# Designing an antibody against Cas2

Cas2 is a bacterial CRISPR-associated endoribonuclease. The site addressed here spans a helix, neighbouring strands and loops, and it mixes charged side chains with aromatic and aliphatic ones.

Target sequence: MKTRYLICYDITRPRRLQRIHKFLKARGFHIQYSVFLLHLGWQQFQEVKDEISEIINAKYDDVRIYPLPSACKEVILGIGNRLPKDIQFFT

Starting antibody Fv: VH: EVQLVESGGGLVQPGGSLRLSCAASGYTLSSDITHWVRQAPGKGLEWVGMIIPGVGSTRFNPNFKDRFTISADTSKNTAYLQMNSLRAEDTAVYYCATEGDTPYTLAYWGQGTLVTVSS VL: DIQMTQSPSSLSASVGDRVTITCKSSQSIYNSRHNINLLAWYQQKPGKAPKLLIYWASYLQSGVPSRFSGSGSGTDFTLTISSLQPEDFATYYCQQSGSNPWTFGQGTKVEIK

Predicted structure:
Amino acid sequence: MKTRYLICYDITRPRRLQRIHKFLKARGFHIQYSVFLLHLGWQQFQEVKDEISEIINAKYDDVRIYPLPSACKEVILGIGNRLPKDIQFFT
Amino acid sequence: EVQLVESGGGLVQPGGSLRLSCAASGYTLSSDITHWVRQAPGKGLEWVGMIIPGVGSTRFNPNFKDRFTISADTSKNTAYLQMNSLRAEDTAVYYCATEGDTPYTLAYWGQGTLVTVSS
Amino acid sequence: DIQMTQSPSSLSASVGDRVTITCKSSQSIYNSRHNINLLAWYQQKPGKAPKLLIYWASYLQSGVPSRFSGSGSGTDFTLTISSLQPEDFATYYCQQSGSNPWTFGQGTKVEIK
């Protein structure tokens, strides 16, 4: 069973920022700057958490991971709302 | 490895419409942000806008937002620039570009497609 | 909109010269969230797409010769070519991504003499 994970990060050093960006870009959807959506099974999720932990400095960086409900729909406000949208968090 | 190929440019009359395509290869379109940048003949570079393909959110240079639309078809690994109500000043080479591993900057560019708006 | 002003608009230099191009933004483009300046430098040769040289003001893009370097912060930025080569004949652009719309400098044309 796979779950969608919204991964948000504040990385305070450029080289670590580049590393986490490259890692997530290879494995998911780019949602916003410093926000990716990954679709993972439980074992894949544990591996992703471990790799992110190796990239970041826990003293200075902040990474938050939110599992999404299966029937999650996005609401877009601001400049994105000028486009017709039924927004999907899927591939 | 990463390649972007624009197509769909050509001659169009003022007031007309044109859709440009940006075919991506060597990466999955949904994993990266696609930008459109244009360059009028003999002039500098002008950012048109971008699409964040995971949810289809777009951002536009205000000069274009009412006339231009950016979209993507992830099943075809292709982004699009729809241009409406074209004017002579829209004559330019249109590039697509992606950020790659350097977020907030344009690491990979296509070779561009020429749009000429002329009576 | 953040305006980007480059100096000079054009220059001529000899092979081996040190070349300096400056770029000023009308407001700070420092991103405190990531401790980076959102400034890029591009090289464009006639008939070709721009090529990324420097990202985040001072980071050299992969495959770019080490004679290129970037410096500066906040509003004042510099591209330096330490020893100009014949293949460096091009137009150079700075670009900010600190605010939408993204904006480019007007360009600096470098001619080899």

Antibody residues carry H: or L: for the heavy or light chain and are numbered sequentially along each chain; residues without a prefix belong to Cas2. All structures and effects on binding were computed from a model of the interface, and none was measured.

1. Grafting L:Tyr59Gly onto the starting design was predicted to loosen its grip on Cas2. This CDR-L2 tyrosine had rested against Pro14 and Arg15 on the target helix. Glycine left no side chain to cover them, which probably explains why the variant could not be placed reliably.

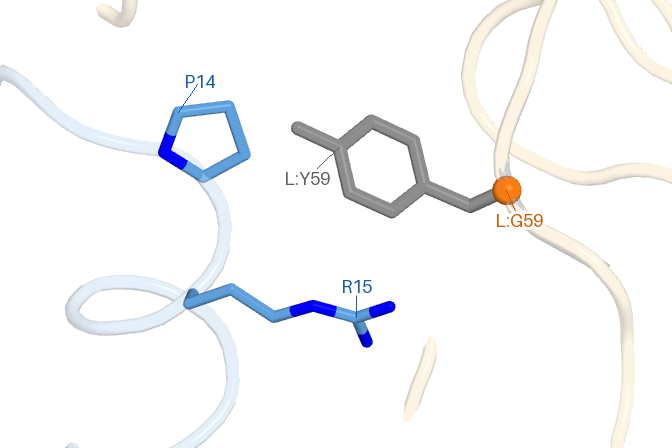
L:Tyr59Gly overlaid on the earlier pose near Pro14 and Arg15, with the old side chain gray, the new one orange and target residues blue. Dashes in these pictures mark polar contacts in a single prediction; the discussion ignores those that don't recur across predictions.

2. With H:Ser31Thr/H:Ile33Asp/L:His34Phe, the antibody was expected to bind far less avidly. H:Ser31 had touched Lys25, H:Ile33 had lain against His30 and Tyr33, and L:His34 had hydrogen-bonded to Ser34 and the Ile11 backbone. No dependable binding mode emerged. Placing a charge against aromatic rings and removing hydrogen bonds could both have hurt.

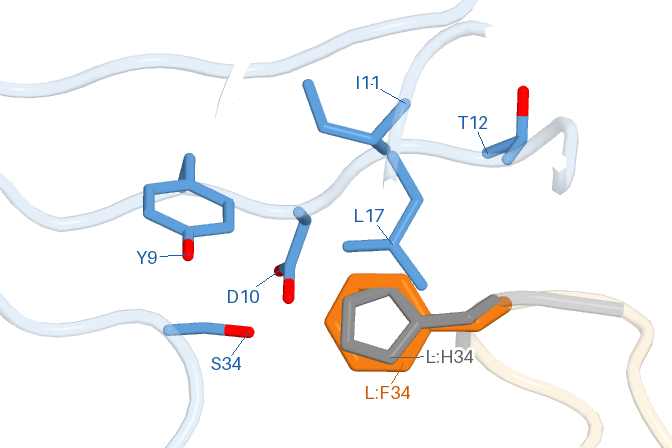
L:His34Phe overlaid on the earlier pose, with Ile11, Leu17 and Ser34.

3. For the modelled complex, H:Ile33Arg/H:Ile52Val/H:Asp101Ile was a strongly affinity-reducing change. It put a long, charged side chain where H:Ile33 had met His30 and Tyr33, shortened the residue contacting Ile31 and Gln32, and removed the carboxylate paired with Lys25. The new arrangement was uncertain, and no single mutation could be blamed.

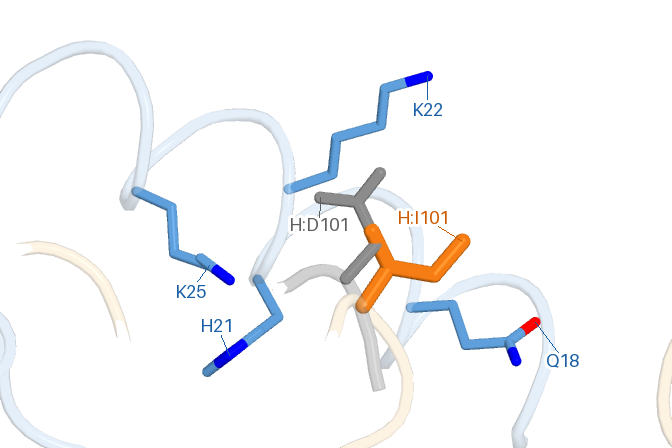
H:Asp101Ile beside Gln18, His21, Lys22 and Lys25.

4. H:Thr102Lys/H:Tyr104Phe/L:Tyr59Phe drew a computed call of far worse. H:Thr102 had only grazed Gln18, while H:Tyr104 had met Tyr33 and L:Tyr59 had covered Pro14 and Arg15. Both rings survived without their hydroxyls. Lysine may have been unwelcome beside an already basic helix, but there was no trustworthy structure to confirm that.

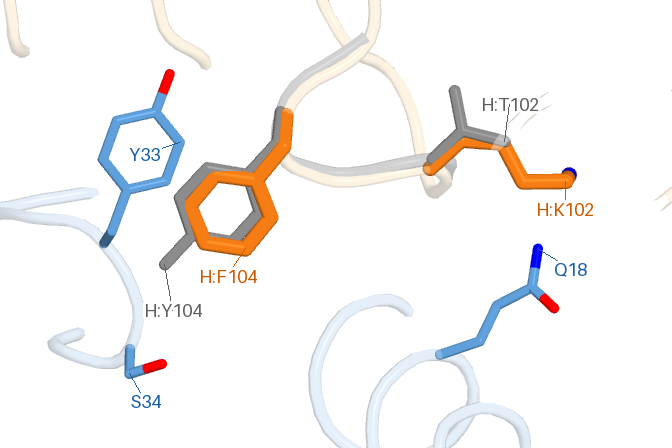
H:Tyr104Phe and H:Thr102Lys overlaid on the earlier pose, with Gln18, Tyr33 and Ser34.

5. Adding L:His34Phe alone to the best design so far, still the starting one, loosened its predicted grip. The CDR-L1 histidine had touched Leu17 while bonding to Ser34 and the Ile11 backbone. Phenylalanine offers a ring but no hydrogen-bonding atoms, and the variant found no clear placement, suggesting that this spot needed a polar group.

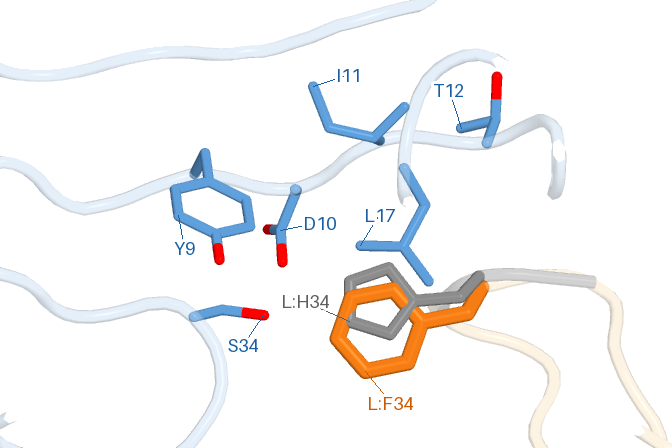
L:His34Phe set on the earlier pose beside Asp10, Ile11, Leu17 and Ser34.

6. With H:Gly54Phe/H:Glu99His/H:Tyr104Phe, the antibody was predicted to bind less avidly. H:Gly54 had sat at the edge of Phe29, His30 and Ile31. H:Glu99 and H:Tyr104 had both contacted Tyr33, the glutamate with a hydrogen bond. The variant's position on Cas2 was unresolved, and the contacts did not reveal which mutation was responsible.

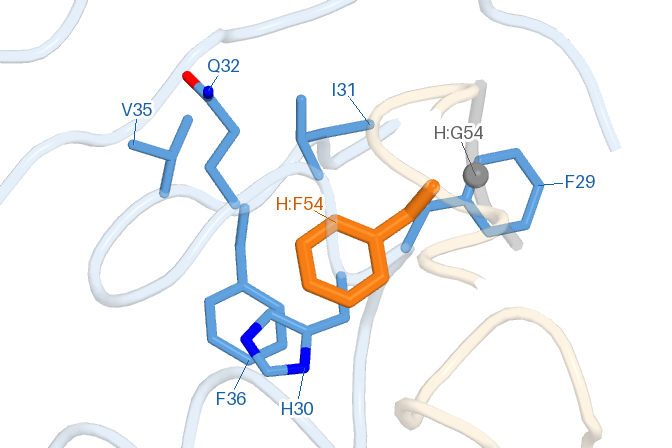
H:Gly54Phe overlaid on the earlier pose, with Phe29, His30 and Ile31.

7. In the computed complex, H:Ile33Asp/H:Val55Ile/H:Tyr104Phe was an affinity-reducing change. H:Val55 had nestled against Ile31 and Phe89, and the other two residues had bordered Tyr33. Aspartate was plausibly a poor partner for that ring, although without a reliable model the two milder mutations could not be cleared.

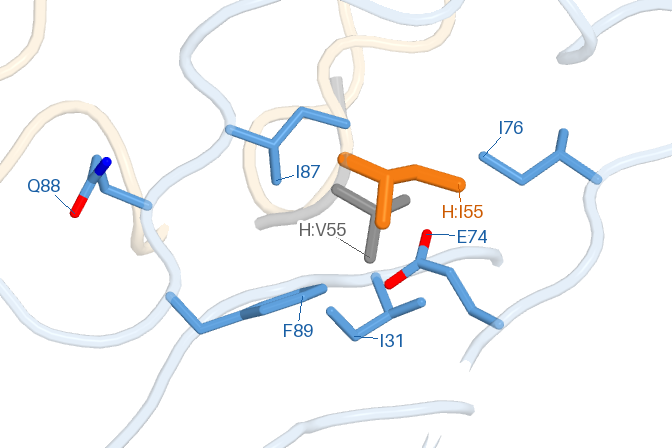
H:Val55Ile with Ile31, Ile76, Ile87 and Phe89.

8. For H:Ile33Ser/H:Thr102Asp/L:His34Phe, the prediction was far worse binding. Serine offered less surface to His30 and Tyr33, aspartate brought a charge near Gln18, and no convincing complex formed. Since L:His34Phe alone had cost less in variant 5, the heavy-chain mutations probably added to the damage.

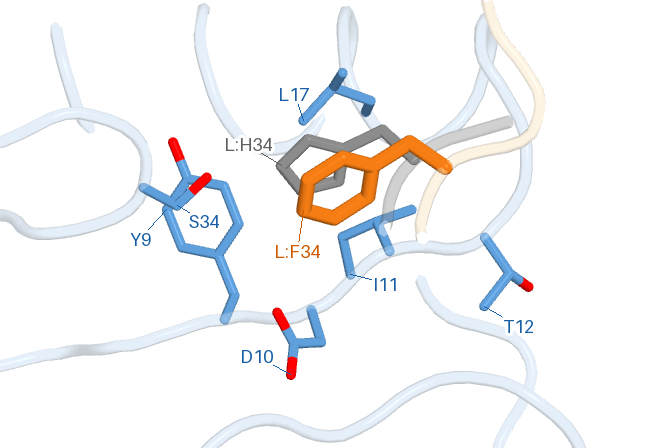
L:His34Phe placed on the earlier pose near Ile11, Thr12, Leu17 and Ser34.

9. Grafting H:Asp32Ser/H:Ile33Phe/L:His34Asn onto the starting design improved its predicted grip. H:Phe33 kept the contacts with His30 and Tyr33 and reached Ile31 and Gln32 as well. L:Asn34 lost the bond to Ser34 but still touched Leu17 and bonded to the Ile11 backbone, as an amide can. H:Ser32 only brushed Lys25 and His30. Nearby, H:Asp101 lost its Lys25 salt bridge and moved its backbone bond from Gln18 to His21, while H:Thr102 bonded to Gln18. Broader aromatic packing may have driven the gain, though it was not tested alone. All three mutations were carried forward.

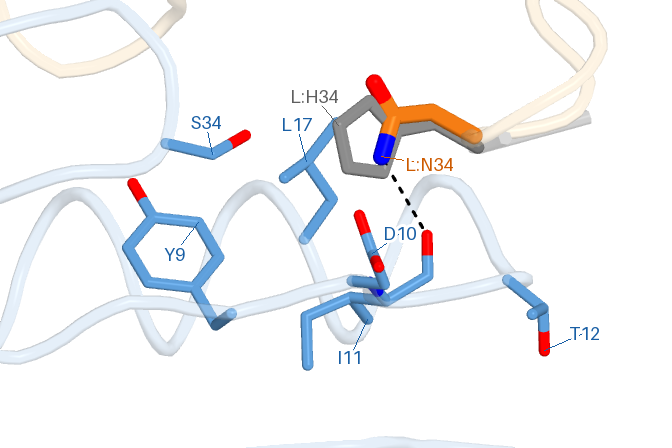
L:His34Asn with Ile11, Leu17 and Ser34.

10. With H:Gly54Tyr/H:Pro103Phe/H:Thr105Pro added, the antibody was expected to bind more avidly. H:Tyr54 lay against Phe29, Ile31 and Leu37, a hydrophobic patch that glycine had scarcely reached. H:Phe103 retained proline's contacts with His21 and Tyr33 and added His30, while position H:105 made no lasting contact before or after. H:Ser32 gained a hydrogen bond to Lys25 and H:Asp101 a salt bridge to Lys22, whereas H:Glu99 let go of Tyr33 and H:Phe33 of Ile31. The new rings plausibly buried enough surface to outweigh those losses, and the whole set was kept.

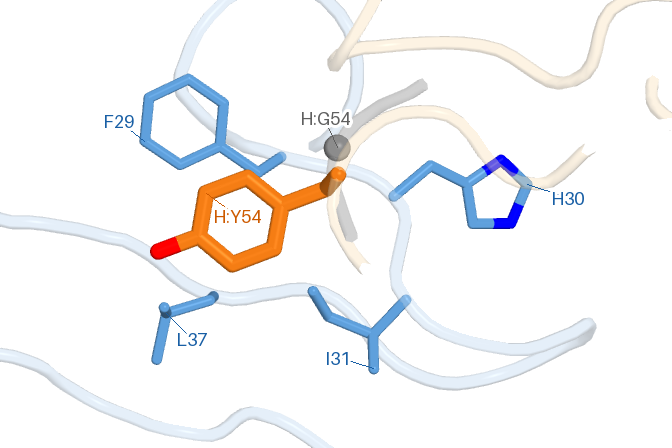
H:Gly54Tyr with Phe29, His30, Ile31 and Leu37.

11. For the modelled complex, H:Glu99His was an affinity-enhancing change. The glutamate had made a backbone hydrogen bond to Lys25, which histidine merely skimmed, and H:Met50 now leaned on Tyr33. These contacts did not fully explain the gain; perhaps a carboxylate no longer bonded to Tyr33 was costly to keep. The mutation was retained, although it had been part of a losing combination in variant 6.

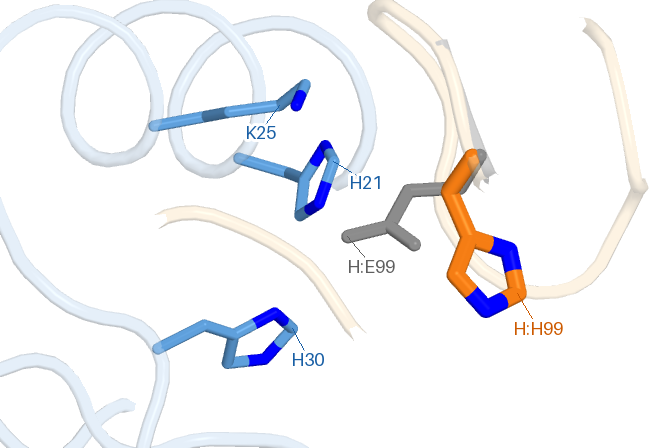
H:Glu99His with His21, Lys25 and His30.

12. H:Asp101Asn drew a computed call of essentially no difference. Asparagine preserved the backbone bond to His21 and the contact with Lys22 but gave up the salt bridge. That charge pair apparently contributed little, as often happens when water competes for both partners. The best design so far kept its aspartate.

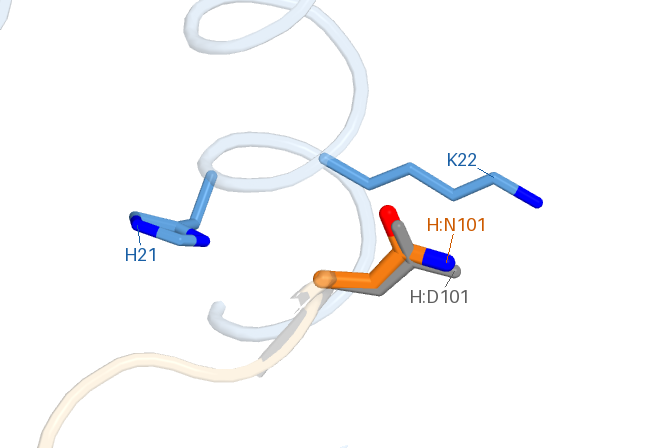
H:Asp101Asn with His21 and Lys22.

13. Grafting H:Tyr54Val/H:Val55Tyr/L:Trp56Tyr onto the best design so far greatly loosened its predicted grip. The CDR-H2 swap took the ring away from Phe29, Ile31 and Leu37 and put one where compact valine had met Ile31. L:Trp56 had spanned Pro14, Leu17 and Gln18, a stretch tyrosine might cover less well. Lost packing and crowding were both possible, but the resulting geometry was too uncertain to tell.

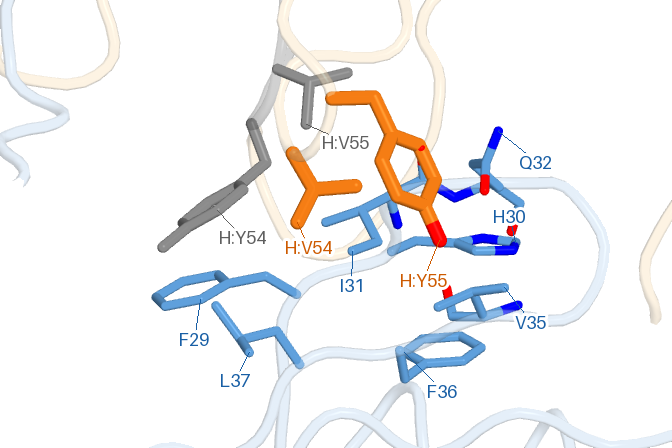
H:Val55Tyr and H:Tyr54Val overlaid on the earlier pose, with Phe29, Ile31 and Leu37.

14. With H:Ser30Arg/H:Val55Asp/H:Phe103Tyr, the antibody was predicted to bind far less avidly. H:Arg30 kept serine's contact with Phe29 and its backbone pairing with His30. H:Tyr103 even added contacts with Tyr9 and Leu17 and hydrogen bonds to Ser34 and the Tyr33 backbone. However, H:Asp55 left Ile31 for Ile76, H:Met50 lost Tyr33, and H:Thr102 lost its bond to Gln18. The contacts did not readily explain so large a drop, though a charge among isoleucines was a plausible cost.

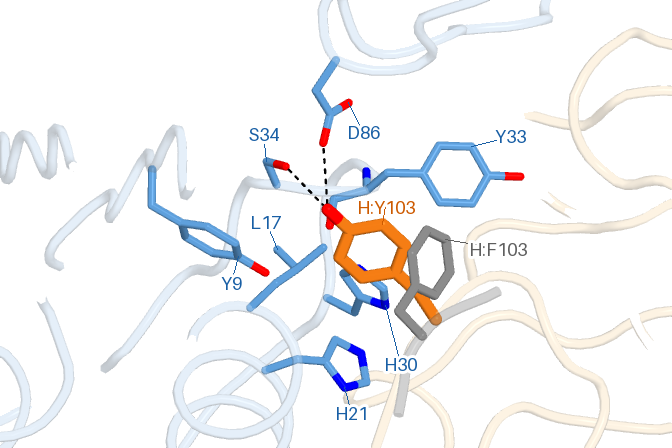
H:Phe103Tyr with Tyr9, Leu17, His21, His30, Tyr33 and Ser34.

15. In the computed complex, H:Val55Phe/H:Thr102Asp/H:Phe103Pro was a strongly affinity-reducing change. It added bulk beside Ile31, replaced the threonine bonded to Gln18, and withdrew the ring from His21, His30 and Tyr33. No reliable placement remained. Proline had been tolerated at H:103 in the starting design, so the other mutations may well have contributed.

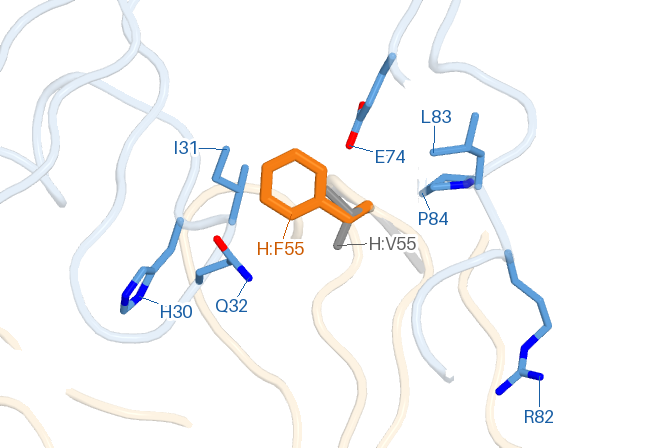
H:Val55Phe overlaid on the earlier pose, with His30, Ile31, Gln32 and Leu83.

The best design overall was variant 11, carrying H:Asp32Ser/H:Ile33Phe/H:Gly54Tyr/H:Glu99His/H:Pro103Phe/H:Thr105Pro/L:His34Asn. It was predicted to bind far better than the starting antibody, with a confidently modelled interface.

Final sequence: VH: EVQLVESGGGLVQPGGSLRLSCAASGYTLSSSFTHWVRQAPGKGLEWVGMIIPYVGSTRFNPNFKDRFTISADTSKNTAYLQMNSLRAEDTAVYYCATHGDTFYPLAYWGQGTLVTVSS VL: DIQMTQSPSSLSASVGDRVTITCKSSQSIYNSRNNINLLAWYQQKPGKAPKLLIYWASYLQSGVPSRFSGSGSGTDFTLTISSLQPEDFATYYCQQSGSNPWTFGQGTKVEIK

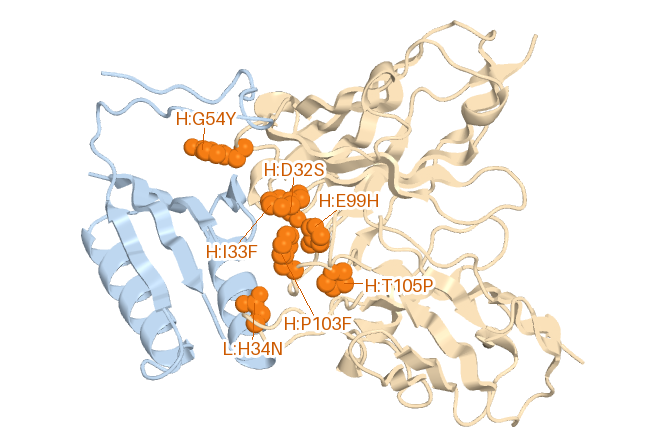
The whole final complex, with Cas2 pale blue, the antibody pale orange and side chains that differ from the start as orange spheres.

The predictions favored aromatic side chains over the Cas2 surface from Phe29 to Tyr33: phenylalanine at H:33 and H:103, and tyrosine at H:54, which also reached Leu37. Each arrived with other mutations, so their individual shares remained unknown. H:Met50, H:Ile52, H:Val55 and H:Tyr104 completed that patch, and H:Ser30 paired its backbone with His30. In this setting, histidine was preferred to glutamate at H:99, while H:101 accepted aspartate or asparagine.

On the light chain, the predictions favored a hydrogen-bond donor at L:34 for the Ile11 backbone, and the best design kept broad rings at L:56 and L:59 against the helix around Pro14. The clearest things to avoid were phenylalanine at L:34 and glycine at L:59, each unfavorable alone. Combined mutations also argued, less directly, against charged or small polar residues at H:33, a charge at H:102, bulk or charge at H:55, and removing the hydroxyl of H:Tyr104.